A flat patch of protein that mixes grease with charge is awkward to bind. The target here, a discoidin domain-containing protein from Bacteroidales, offers such a patch. Aromatic rings want nonpolar company, acidic side chains want a positive partner, basic ones want a negative partner, and glycine-rich loops offer little except their backbone. An antibody has to answer all of these at once. The structures and binding effects below are plausible, but every one is computed, not measured.

Target sequence: MNKQYQYNGVTTLTDGLKGNGNYKTGRWIAFYRNDMDVTIDLQQPTEISSVAFTTCVEKGDWVFDARGFTVEVSDDGNNFTEVASEEYPAMKESDRNGLYEHKLTFTLVQARYVRVLVPSEKSIPQWHGGRGNSGFLFVDEVTIE

Starting antibody, heavy chain then light chain: VH: QVQLQQSGPELVRPGASVKMSCKASGYDFTDSSIHWVKQRPGQALEWIGMIRPYSDETTLNQKFRGKATLNVDKSSNTAYMQLSSLTSEDSAVYYCARRKDMVLYWGQGTTLTVSS VL: DIQMTQSPASLSASVGETVTITCRASENIYKFLTWYQQKQGKSPQLLVYNANNLAEGVPSRFSGSGSGTQFSLKINSLQPEDFGGYFCQHPGPTADTFGGGTKLEVK

Residues are numbered sequentially along each chain. On the target, Glu58 and Asp61 supply negative charge, Arg33 and Arg96 positive charge, and Tyr32, Trp62, Phe136 and Phe138 the aromatic surface. The heavy chain covers the acidic loop and its surroundings, while the light chain leans on the aromatics. Each mutant below is compared with the incumbent, the best design so far, which at first is the starting antibody.

Light-chain Pro93 sits in CDR-L3, against the target's Phe136 and Phe138. Classify the predicted effect of light-chain Pro93 to Trp's smaller nonpolar cousin, Leu, on binding to the target: increased, decreased or unchanged?

Prediction: Unchanged, so the incumbent stays. Leu93 keeps both phenylalanines and adds Tyr23, while neighboring light-chain Thr94 loses its packing on Phe138. A likely reason is that one nonpolar side chain has simply replaced another.

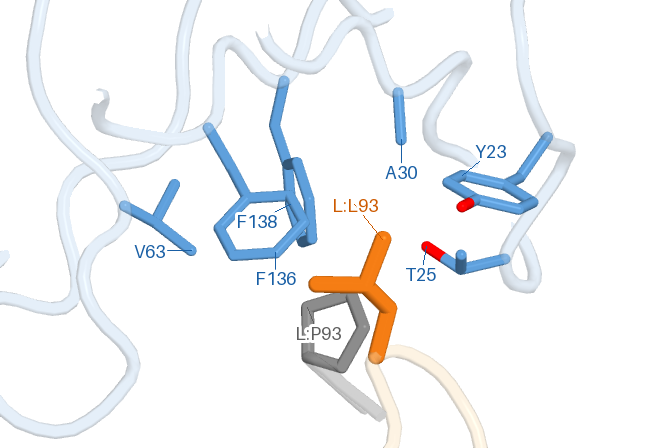
Light-chain Pro93 to Leu beside target Tyr23, Phe136 and Phe138, with the old side chain gray, the new one orange and the target's residues blue. These views use one predicted model apiece and draw its polar contacts as dashes; the text counts only contacts that most of the models share.

Heavy-chain Arg99, in CDR-H3, only grazes the target's Gly60 and Asp61 in the incumbent. What is the expected binding outcome of heavy-chain Arg99 to His?

Prediction: Probably unchanged binding, and Arg99 is kept. His99 forms a hydrogen bond with Asp61 and packs against it, and heavy-chain Asp101 picks up a hydrogen bond to Trp62. On paper that looks like progress, so the contacts do not explain the level result.

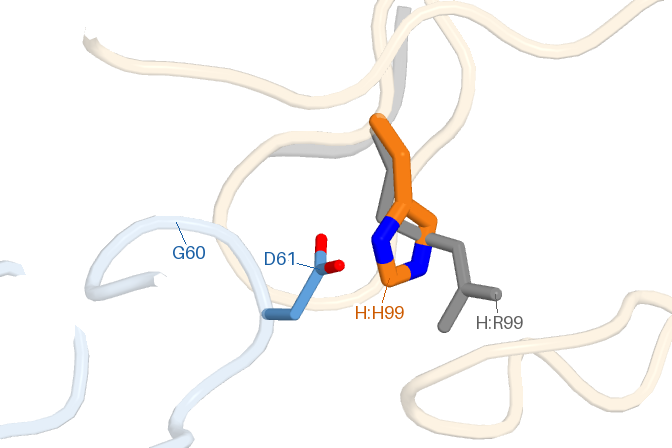
Heavy-chain Arg99 to His, shown with target Gly60 and Asp61.

Heavy-chain Ser33, in CDR-H1, makes only slight contact with the target's Glu58 and Asp61. Weaker or stronger, by prediction: the binder with heavy-chain Ser33 to Thr?

Prediction: Stronger, and this mutant becomes the incumbent. Thr33 now packs on Glu58. Nearby, heavy-chain Arg52 packs on Cys56 and heavy-chain Tyr54 gains a hydrogen bond to Glu58. Threonine keeps serine's hydroxyl and adds a methyl group, and that extra bulk probably fills the space better.

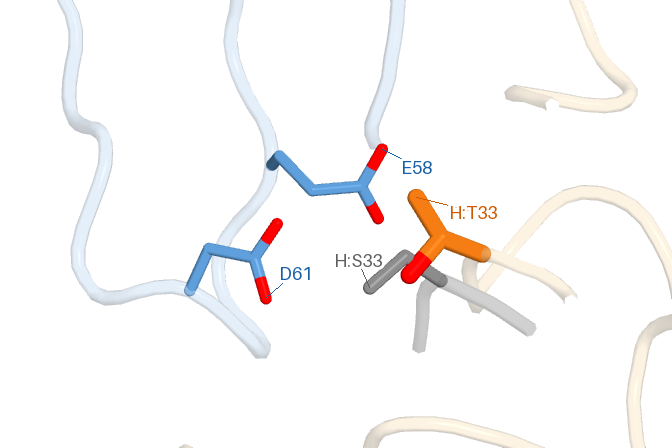
Heavy-chain Ser33 to Thr, shown with target Glu58 and Asp61.

The next mutant carries two mutations. Heavy-chain Asp31, in CDR-H1, holds the target's Asn97 through a backbone hydrogen bond, and it becomes Gln. Light-chain Phe32, in CDR-L1, packs on Tyr32, Trp62 and Phe136, and it becomes Leu. Is predicted binding to the target preserved in the Asp31 to Gln, Phe32 to Leu variant?

Prediction: Preserved and improved, so both mutations are carried forward. Gln31 keeps the backbone bond, adds a side-chain hydrogen bond to the backbone of Asn97, and packs on Arg96 and Asn97. Leu32 touches the same three aromatics as Phe32 did. Losing a negative charge while gaining reach may help at position 31, but the pair was tried together, so neither mutation can claim the gain.

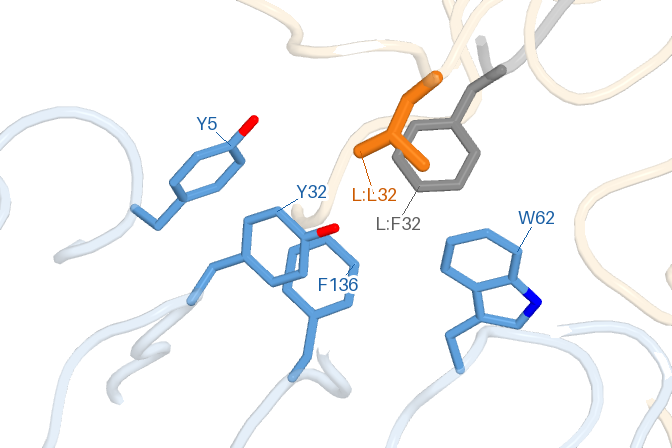
Light-chain Phe32 to Leu, shown with target Tyr32, Trp62 and Phe136.

Two heavy-chain mutations come together again. Ser32, in CDR-H1, merely brushes the target's Glu58, and it becomes Arg. Arg52, in CDR-H2, packs on Cys56 and Glu58 and forms salt bridges with Glu58 and Asp61, and it becomes Ile. When comparing with the incumbent, does the Ser32 to Arg, Arg52 to Ile version have improved predicted binding?

Prediction: No, binding declines sharply, and the incumbent stands. Ile52 is left with a faint touch on Glu58, and Arg32 with a faint touch on Asn97. Isoleucine has no charge to offer the acidic pair, which may be the main cost, though this mutant cannot separate the two changes.

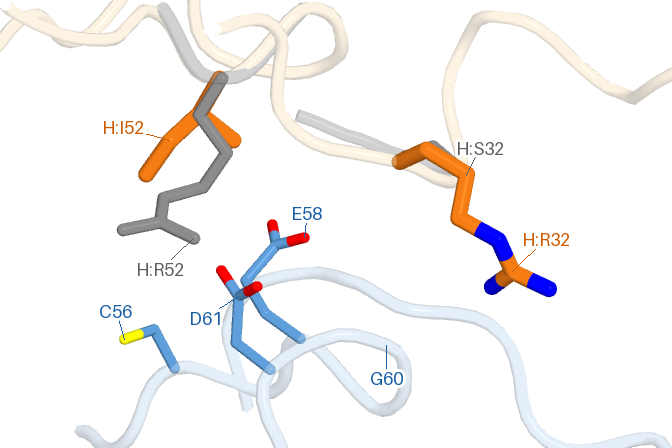
Heavy-chain Ser32 to Arg and Arg52 to Ile, shown with target Cys56, Glu58, Gly60 and Asp61.

Heavy-chain Glu57, at the far side of CDR-H2, hydrogen-bonds to the target's Trp28. Would heavy-chain Glu57 to Ser be a gain or a loss for predicted binding to the target?

Prediction: A loss, so Glu57 remains. Ser57 finds no lasting partner, and the antibody shifts in its modelled pose. Arg52 no longer packs on Cys56, and Tyr54 gives up a hydrogen bond to the backbone of Val57. Serine is probably too short to replace glutamate's reach to Trp28.

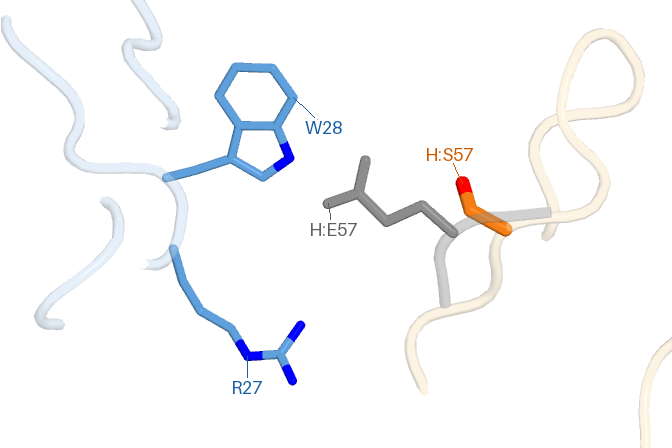
Heavy-chain Glu57 to Ser, shown with target Arg27 and Trp28.

In the incumbent, light-chain Thr94 of CDR-L3 has no stable contact with the target. Classify the predicted effect of light-chain Thr94 to Ile on binding: increased, decreased or unchanged?

Prediction: Unchanged, and Thr94 is retained. Ile94 does reach the target, packing on Asp15, Tyr23 and Thr25. Part of that new surface is charged or polar, which may be why a greasy side chain earns little there.

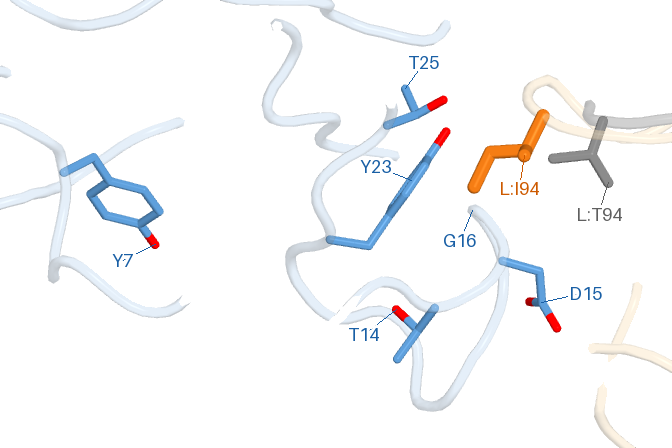
Light-chain Thr94 to Ile, shown with target Asp15, Tyr23 and Thr25.

Two neighbors in CDR-L1 change at once. Light-chain Ile29 has no stable target contact and becomes Ala. Light-chain Tyr30 packs on the target's Tyr32 and Arg33 and becomes Glu. What is the expected binding outcome of Ile29 to Ala with Tyr30 to Glu?

Prediction: Probably unchanged binding, so neither mutation is adopted. Ala29 still touches nothing. Glu30 swaps the packing for a salt bridge with Arg33, and light-chain Leu32 loses its contact with Tyr32. The attraction between opposite charges may roughly repay the lost aromatic packing.

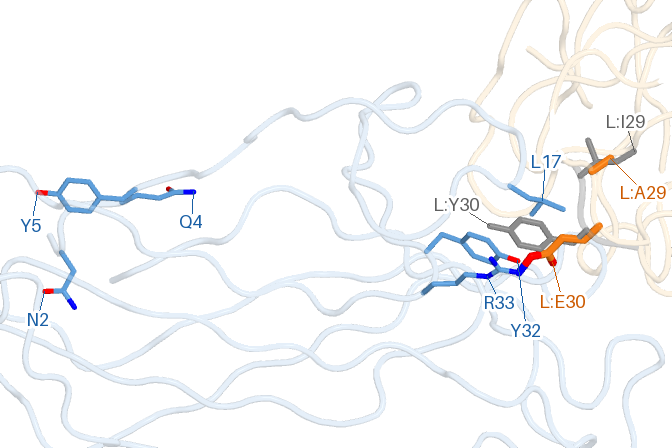
Light-chain Ile29 to Ala and Tyr30 to Glu, shown with target Tyr32 and Arg33.

Heavy-chain Asp101, in CDR-H3, shares a backbone-to-backbone hydrogen bond with the target's Gly60, and its side chain hydrogen-bonds to His128. Weaker or stronger, by prediction: the binder with heavy-chain Asp101 to Asn?

Prediction: Stronger, and Asn101 joins the incumbent. The bond to Gly60 survives and the one to His128 goes. In its place, the Asn101 side chain hydrogen-bonds to Trp62 and to the backbone of Gly129 and Gly130, and it packs on Gly129. A neutral amide probably suits this polar, backbone-rich corner better than a charged acid does.

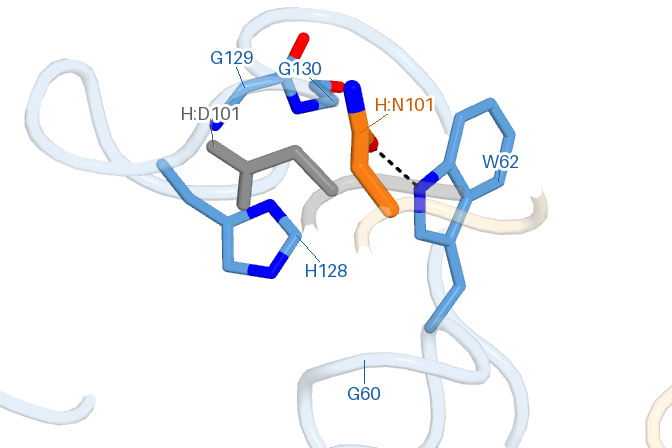
Heavy-chain Asp101 to Asn, shown with target Gly60, Trp62, His128, Gly129 and Gly130.

With Asn101 in place, heavy-chain Glu57 comes up again, still hydrogen-bonded to the target's Trp28. Is predicted binding to the target preserved in the Glu57 to Ser variant of this new incumbent?

Prediction: No, it's reduced, and Glu57 stays. Ser57 again has no lasting contact and the pose shifts. Tyr54 and Arg52 lose the same contacts as before, and this time heavy-chain Thr33 also loses a hydrogen bond to Asp61. The short side chain again seems unable to do glutamate's job, even in an improved background.

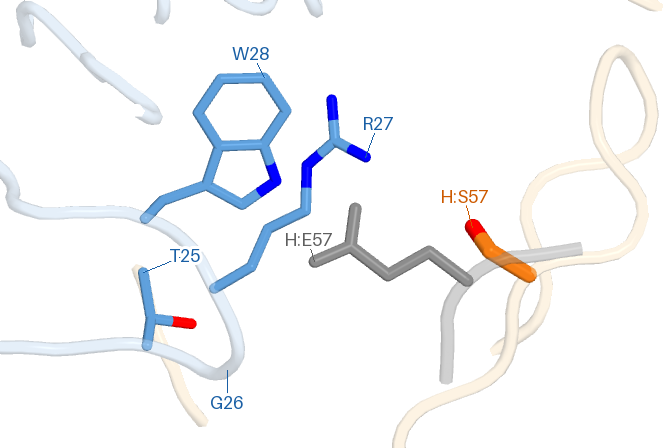
Heavy-chain Glu57 to Ser in the newer background, shown with target Thr25, Gly26, Arg27 and Trp28.

Light-chain Ile29, still without a stable contact, becomes Val. In the same mutant, light-chain Pro93, packed on the target's Phe136 and Phe138, becomes Asp. When comparing with the incumbent, does the Ile29 to Val, Pro93 to Asp version have improved predicted binding?

Prediction: No, binding declines sharply, and both mutations are dropped. Yet Asp93 keeps the two phenylalanines, adds packing and a hydrogen bond with Tyr23, and heavy-chain Arg52 gains a salt bridge with Asp61. The contact list therefore does not explain the fall. A negative charge set among aromatic rings is a plausible suspect, but the two mutations were not tested apart.

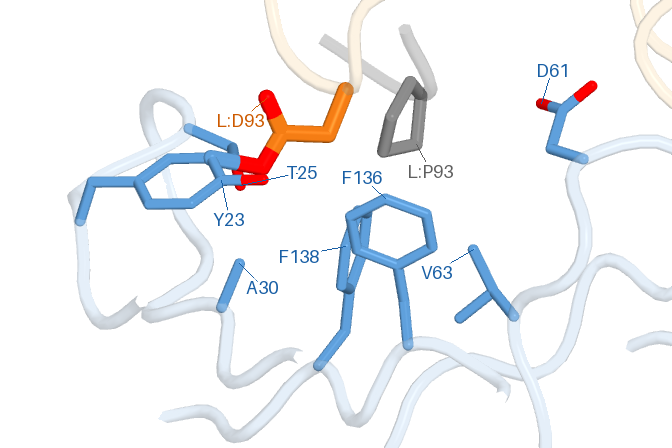
Light-chain Pro93 to Asp, shown with target Tyr23, Phe136 and Phe138.

Light-chain Lys31, in CDR-L1, has no stable contact with the target. Would light-chain Lys31 to Asn be a gain or a loss for predicted binding?

Prediction: Neither one, and Lys31 is kept. Asn31 forms a hydrogen bond with the target's Asn133. One added polar contact may simply be worth too little to register.

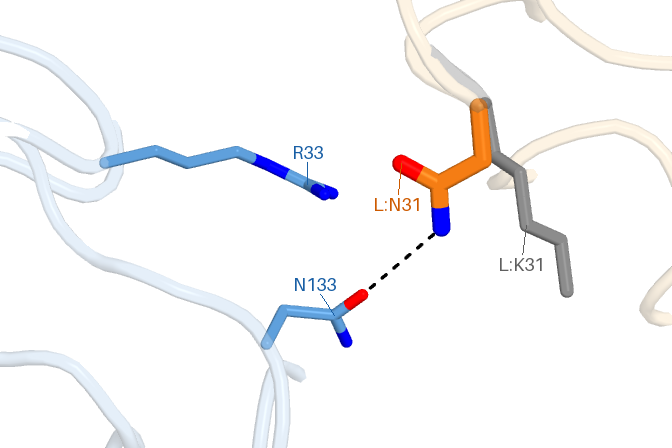
Light-chain Lys31 to Asn, shown with target Arg33 and Asn133.

Light-chain Ile29 is mutated on its own this time, and it still touches nothing on the target. Classify the predicted effect of light-chain Ile29 to Thr on binding: increased, decreased or unchanged?

Prediction: Unchanged, and Ile29 stays. Thr29 has no stable target contact either, so there is probably little at the interface for this swap to alter.

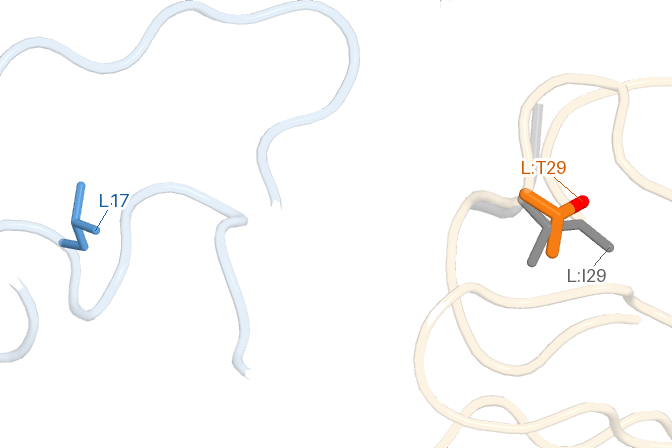
Light-chain Ile29 to Thr, shown with target Leu17.

Heavy-chain Arg52 packs on the target's Cys56 and Glu58 and forms a salt bridge with Glu58. What is the expected binding outcome of heavy-chain Arg52 to Glu, as a single mutation?

Prediction: Probably much diminished binding, so Arg52 remains. The pose shifts and Glu52 ends up against Asn22. Thr33 loses its hydrogen bond to Asp61, and Tyr54 loses those to the backbone of Val57 and Gly98. Reversing the charge most likely sets negative against negative at Glu58 and Asp61.

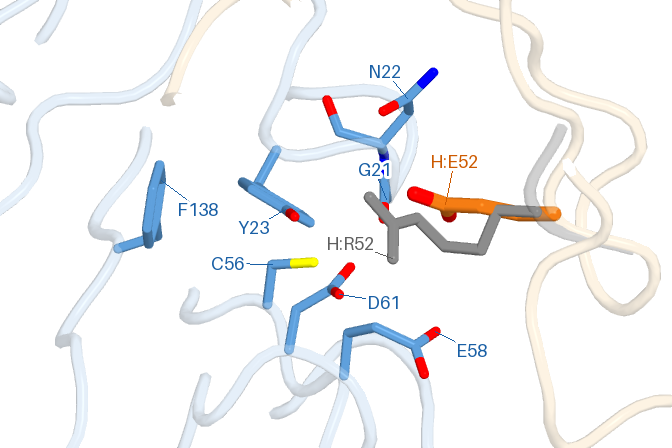
Heavy-chain Arg52 to Glu, shown with target Asn22, Cys56, Glu58 and Asp61.

Two heavy-chain mutations share the next mutant. Asp28, in CDR-H1, forms a salt bridge with the target's Arg96, and it becomes Tyr. Met102, in CDR-H3, packs on Asp61 and Trp62 and shares a backbone-to-backbone hydrogen bond with Gly60, and it becomes Leu. Weaker or stronger, by prediction: the binder with Asp28 to Tyr and Met102 to Leu?

Prediction: Weaker, by a wide margin, and the incumbent is unchanged. Leu102 keeps all of Met102's contacts, whereas Tyr28 has none. Heavy-chain Thr30 also loses its hydrogen bond to Arg96, and Tyr54 loses two to the target's backbone. The missing charge partner for Arg96 is the likelier cause, but the pairing leaves that unproven.

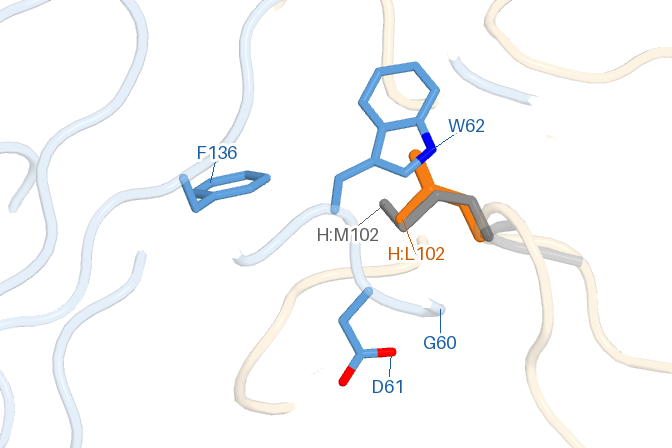
Heavy-chain Met102 to Leu, shown with target Gly60, Asp61 and Trp62.

The best design overall is therefore the incumbent with Asn101. It differs from the starting antibody by heavy-chain Asp31 to Gln, Ser33 to Thr and Asp101 to Asn, and by light-chain Phe32 to Leu. It is predicted to bind far better than the start.

Final design, heavy chain then light chain: VH: QVQLQQSGPELVRPGASVKMSCKASGYDFTQSTIHWVKQRPGQALEWIGMIRPYSDETTLNQKFRGKATLNVDKSSNTAYMQLSSLTSEDSAVYYCARRKNMVLYWGQGTTLTVSS VL: DIQMTQSPASLSASVGETVTITCRASENIYKLLTWYQQKQGKSPQLLVYNANNLAEGVPSRFSGSGSGTQFSLKINSLQPEDFGGYFCQHPGPTADTFGGGTKLEVK

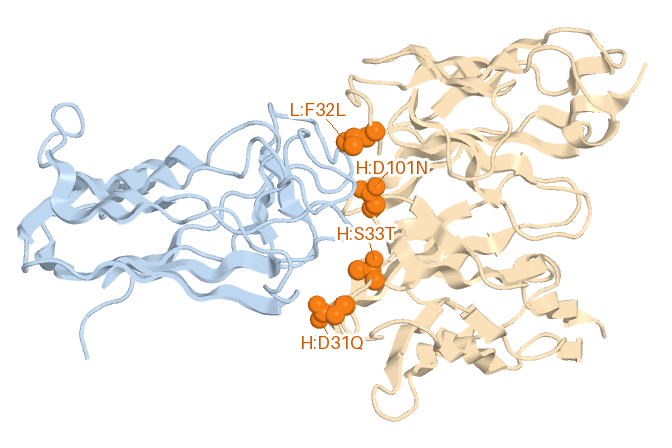
The whole final complex, with the target pale blue, the binder pale orange, and the side chains that differ from the start shown as orange spheres.

What does this target want from a binder? The predictions favor a heavy chain that answers the acidic loop with positive charge. Position 52 should stay arginine: glutamate alone is predicted to be very costly, and isoleucine fared as badly in a paired mutant. Position 57 needs a side chain long enough to hydrogen-bond with Trp28, as glutamate does and serine does not. Position 33 favors threonine's small extra bulk, and position 101 favors asparagine's neutral amide beside Trp62 and the glycines. Glutamine at heavy-chain 31 and leucine at light-chain 32 are favored as a pair, with their shares unknown. An acid at heavy-chain 28, facing Arg96, looks worth keeping, though that evidence also comes from a pair.

On the light chain, position 93 accepts proline or leucine against the phenylalanines, while aspartate is best avoided, with the same caution about pairing. Light-chain positions 29, 31 and 94, and heavy-chain 99, tolerated the single swaps tried, so they promise less. Above all, the predictions advise against placing negative charge opposite Glu58 and Asp61, and against trimming a side chain that already reaches its partner.